Engineer: The target is a YdhG-like domain-containing protein from Hyphomonas, possibly just one domain of it: MARTASLPSMMPAVAEAFAAYPAHARARLLEIRQLILESAATLPETGRLTETLKWGEPAYLPEAARTGTTIRIAWSGKHPASVSLFVNCQTTLVEDWRAQYDDTLTFIGNREIRLPLGAPLPAAPLRHCIAMALTYHKRKSVS

The starting design is a 63-residue minibinder: SLIEDYRDIFDAHGKTASFDKVVAYMEDDIDDLFPDLTAEQKAEILEEEKKELREYMAELAAQ

Where does it sit?

Analyst: Every structure and binding effect here comes from prediction, not measurement. The site is largely made of loops. Binder helices 1 and 2 gather around target W55, while acidic binder side chains meet target K54, R66 and R111. Each step alters the parent, the best design so far.

Engineer: What does I9T, in helix 1, do?

Analyst: It is predicted to be tolerated, with no real change, so the parent stays. Threonine rests against target W55 as isoleucine does, suggesting that a smaller, more polar side chain can serve here.

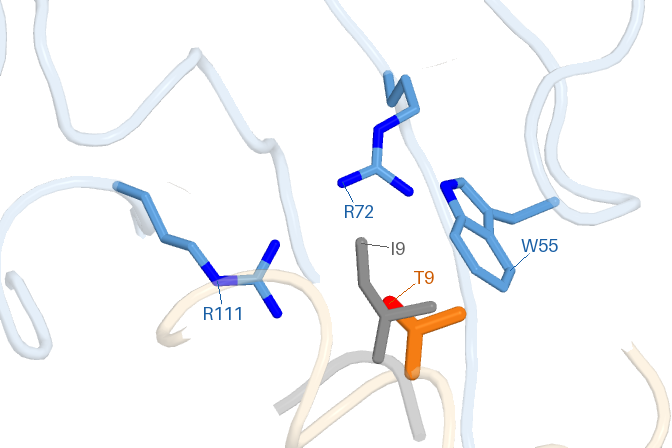
Binder swap I9T, with the old side chain gray, the new one orange, and target W55, R72 and R111 blue. The close-ups each come from a single predicted structure, whose polar contacts are dashed; only those that persist from model to model count as bonds in the text.

Engineer: And L33F, in helix 2?

Analyst: That swap is predicted to be severely damaging. Leucine fits against target N88 and Q90, whereas the phenylalanine variant cannot be placed reliably. The rigid ring may be too bulky.

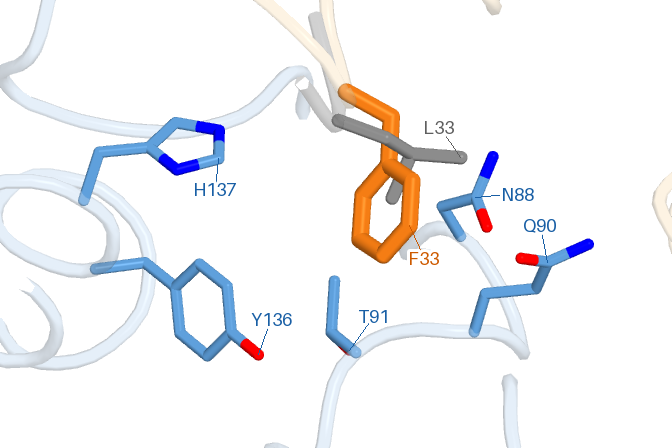
L33F with target N88, Q90, T91, Y136 and H137.

Engineer: What about L2A, in helix 1?

Analyst: The prediction is heavy damage. Leucine only grazes target N88 and Q90, yet with alanine the binder's position becomes uncertain. Such light contact does not explain so large a loss.

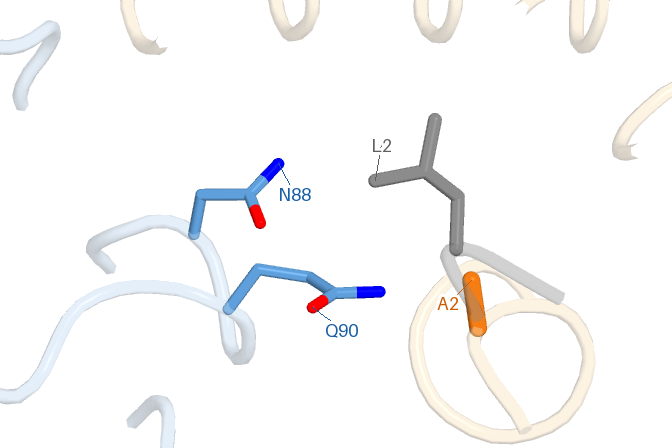
L2A laid onto the parent's pose, with target N88 and Q90.

Engineer: How does D11E fare in the same helix?

Analyst: It is predicted to be neutral and is not kept. Aspartate hardly reaches target K78. Glutamate retains the charge, and its backbone hydrogen-bonds to that lysine, to no evident benefit.

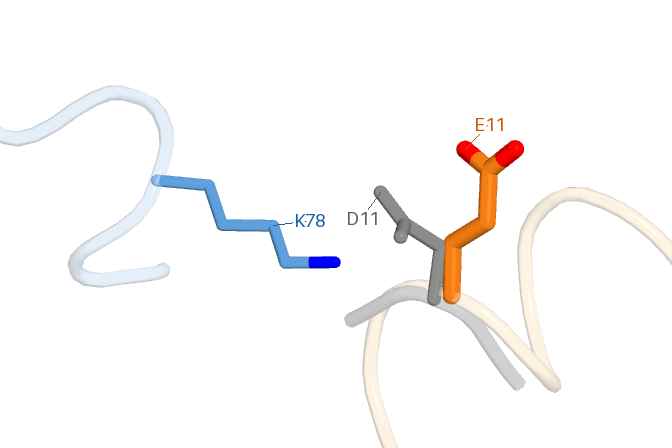
D11E beside target K78.

Engineer: What happens with D5M, also in helix 1?

Analyst: This is predicted to be damaging. Aspartate forms a salt bridge with target R111 and a hydrogen bond to the backbone of target C89. Methionine lies against both residues and N88, but packing apparently cannot replace the polar bonds.

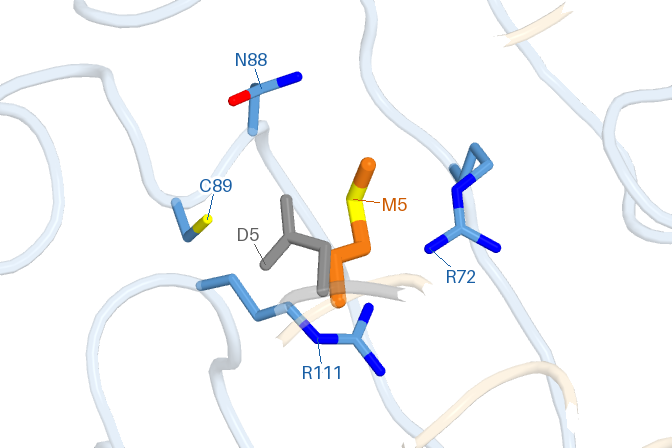
D5M among target R72, N88, C89 and R111.

Engineer: And D32S, in helix 2?

Analyst: Damaging, by the prediction. Serine preserves the hydrogen bonds to target T69, T70 and H137 but loses aspartate's packing on T69. The longer, charged side chain may fill this polar spot better.

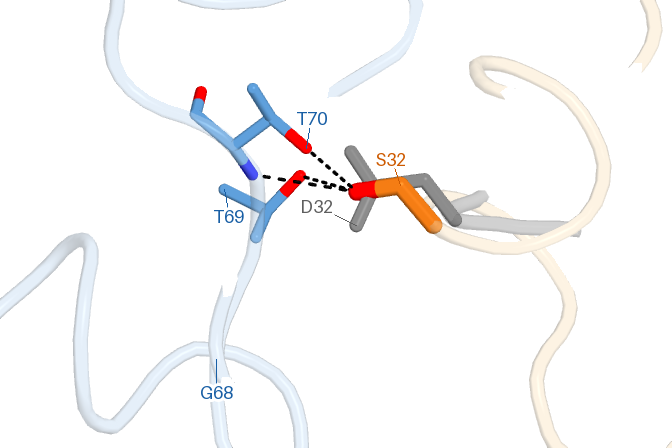
D32S beside target G68, T69 and T70.

Engineer: What does L33Y give?

Analyst: It is predicted to be very damaging. Leucine's fit against target N88 and Q90 gives way to no dependable arrangement. With phenylalanine faring similarly, the aromatic ring is the likely problem.

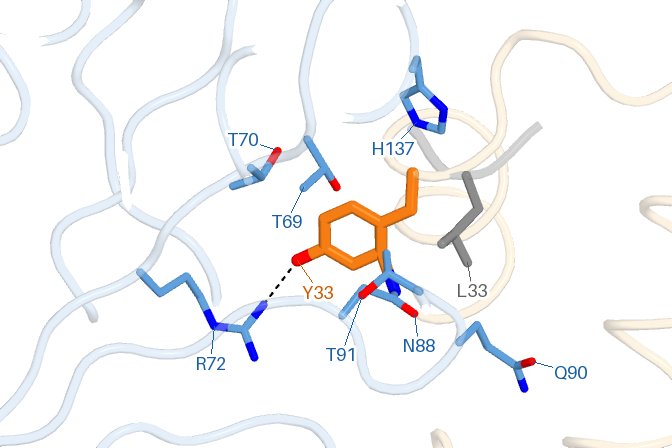
L33Y with nearby target residues, including N88, Q90 and T91.

Engineer: How about D5L?

Analyst: Severe damage is predicted, and the binding geometry is unresolved. Leucine is shaped much like aspartate but cannot reproduce its bonds to target R111 and the C89 backbone. As with methionine, the missing carboxylate probably matters.

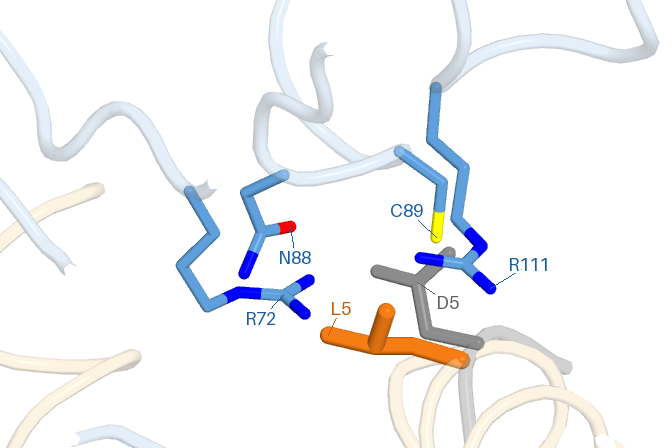
D5L among target R72, N88, C89 and R111.

Engineer: What about D36P, in the loop after helix 2?

Analyst: The swap is predicted to be damaging. It removes a salt bridge with target R66, and no trustworthy placement emerges. A proline directly after binder P35 may also constrain the loop.

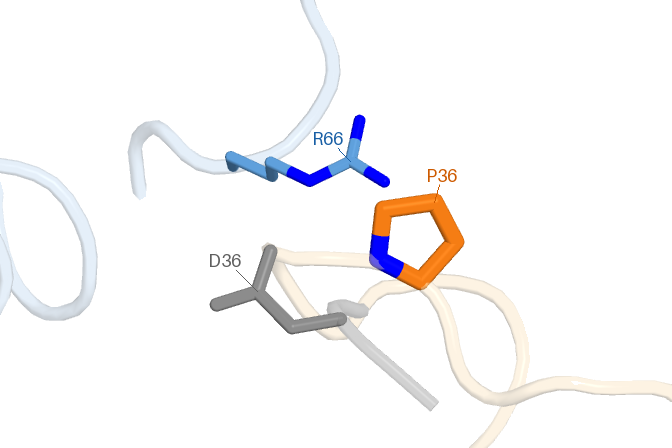
D36P laid onto the parent's pose, with target R66.

Engineer: And D36H?

Analyst: That too is predicted to be damaging. Histidine merely brushes target R66, where aspartate pairs with it. Both swaps here remove the negative charge, a plausible shared cause.

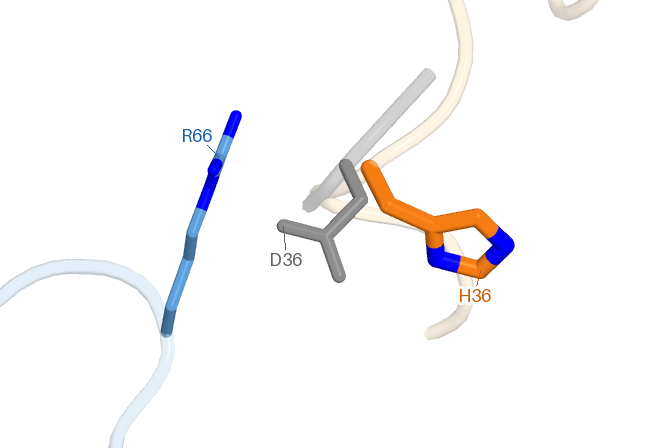
D36H beside target R66.

Engineer: What comes of F10G, in helix 1?

Analyst: It comes out as damaging in the prediction. Phenylalanine leans on target W55, while glycine makes no lasting contact, and binder D5 loses its hydrogen bond to the target C89 backbone. Glycine may loosen the helix as well.

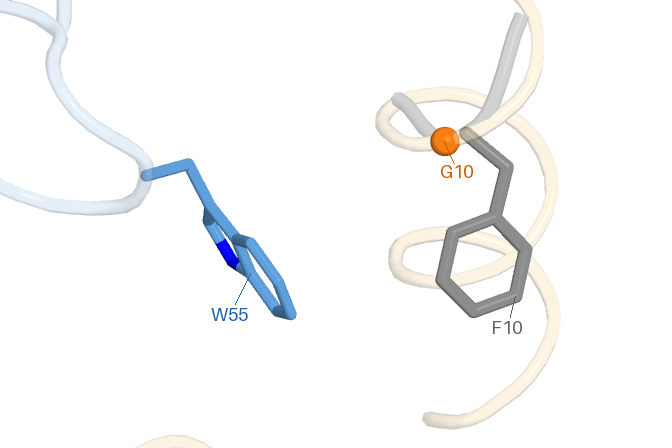
F10G beside target W55.

Engineer: And H13Q, further along that helix?

Analyst: It is predicted to be advantageous and becomes the parent. Histidine touches and hydrogen-bonds to target E57. Glutamine keeps a bond to E57 and adds one to the backbone of target W55. That seems to outweigh the lost packing, both on E57 and between binder A17 and target W55.

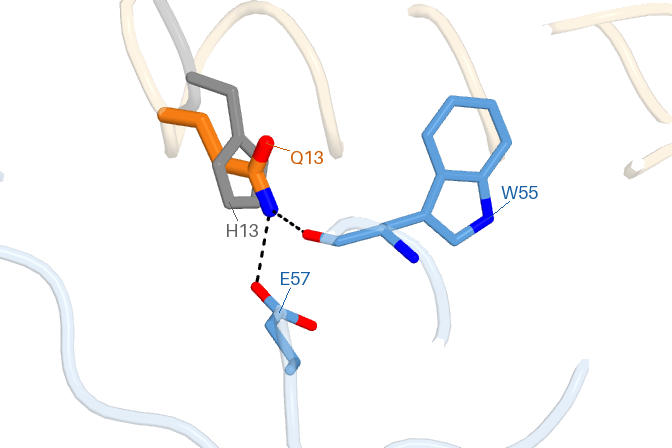
H13Q with target W55 and E57.

Engineer: What does D5E do on that parent?

Analyst: This step is also predicted to be advantageous, and it carries forward. Glutamate retains the links to target R111 and the C89 backbone, trades a hydrogen bond to target N88 for packing, and gains a salt bridge with target R72. Unlike methionine or leucine, it keeps the charge, and its extra length probably brings R72 within reach.

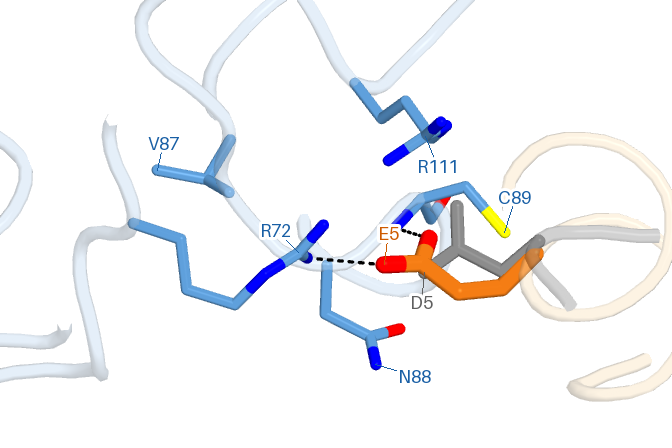
D5E among target R72, V87, N88, C89 and R111.

Engineer: How does D32H fare?

Analyst: It is predicted to be highly damaging. Histidine keeps the backbone bond to target H137 but settles against target L61, abandoning the hydrogen bonds to T69 and T70. Binder S1 also loses its bond to target Q90, and a salt bridge gained between binder D29 and target K54 does not compensate. Serine keeps the threonine bonds and costs less, which suggests they matter.

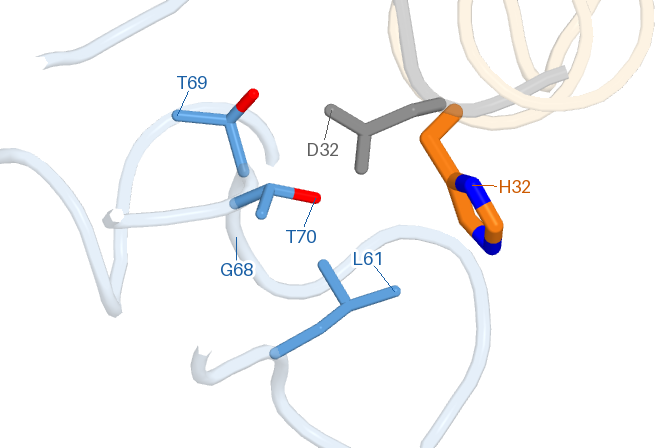
D32H with target L61, G68, T69 and T70.

Engineer: What about A12H, in helix 1?

Analyst: The swap is predicted to be strongly advantageous and joins the parent. Alanine offers only a hydrogen bond from its backbone to target S76. Histidine keeps it and lays its ring against target S76 and F86, while binder D8 gains packing and a backbone hydrogen bond with target R111. The ring probably covers surface that alanine leaves bare.

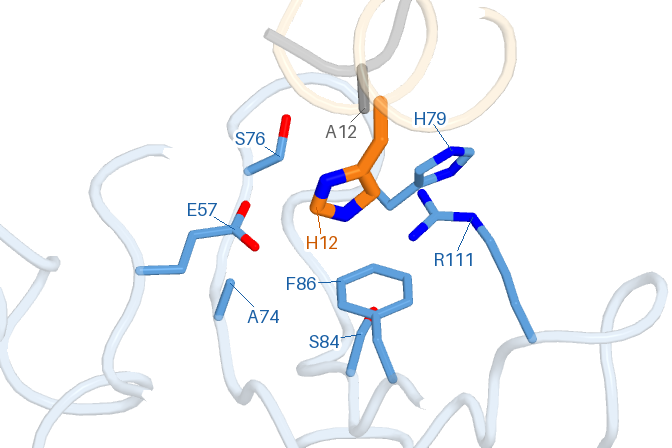
A12H with surrounding target residues, including S76, F86 and R111.

Engineer: And H12K at that position?

Analyst: A large loss is predicted, so histidine stays. Lysine still touches target S76 and forms a salt bridge with E57, but it leaves F86. Binder Q13 loses its bond to target E57, binder F10 its packing on W55, and binder D8 its backbone bond to R111. New contacts from binder D29 and L33 do not make up for this. Lysine may be competing with Q13 for E57.

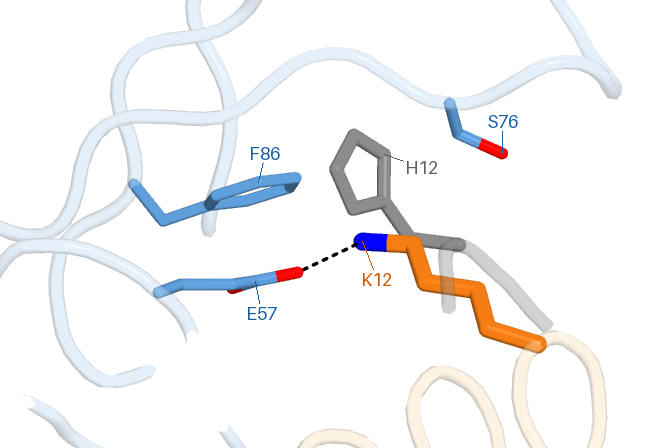
H12K with target E57, S76 and F86, the parent laid onto the variant's pose.

Engineer: What does Y25D, in helix 2, do?

Analyst: It is predicted to be damaging and is dropped. Tyrosine lies against target K54 and W55 and hydrogen-bonds to the W55 backbone. Aspartate pairs with K54 and still touches and bonds to W55, while binder K21 and D29 pick up contacts. The tyrosine's broad ring and backbone bond appear to be worth more.

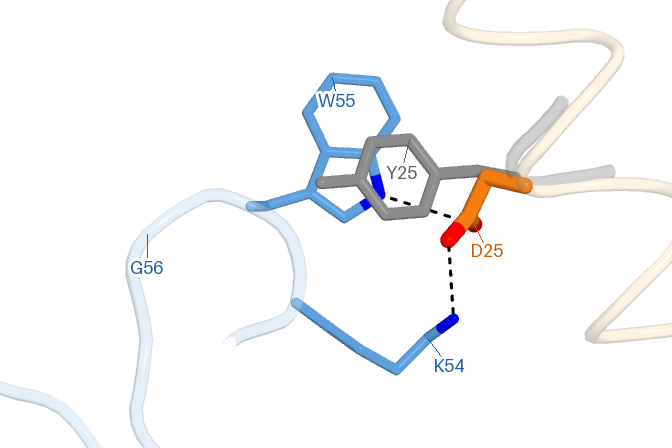
Y25D with target K54, W55 and G56.

Engineer: Which design is best overall?

Analyst: The one carrying D5E/A12H/H13Q, predicted to be far better than the start: SLIEEYRDIFDHQGKTASFDKVVAYMEDDIDDLFPDLTAEQKAEILEEEKKELREYMAELAAQ

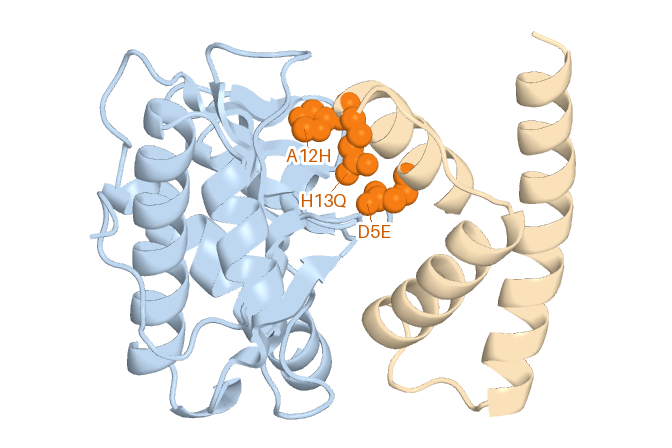
The final complex, with the target pale blue, the binder pale orange and the D5E/A12H/H13Q side chains as orange spheres.

Engineer: So what does this target want from a binder?

Analyst: The predictions favor a hydrophobic cradle for target W55, built from binder Y6, I9, F10, V22 and Y25. The rings at 10 and 25 are worth keeping, while position 9 accepts threonine. Nearby, they favor histidine at 12 to cover target S76 and F86, and glutamine at 13 to link target E57 with the W55 backbone.

They also favor well-placed acids: glutamate at 5 for target R72 and the C89 backbone, aspartate at 32 for target T69 and T70, and aspartate at 36 for target R66. In the final model, the salt bridge to target R111 comes from binder D8. Leucine remains preferred at 2 and 33.

The swaps to avoid, by these predictions, put aromatic rings at 33, hydrophobic side chains at 5, alanine at 2 or glycine at 10, or remove the acid at 32 or 36. A new salt bridge is no guarantee either: at 12 and 25, gaining one at the expense of a well-packed ring is expected to weaken binding.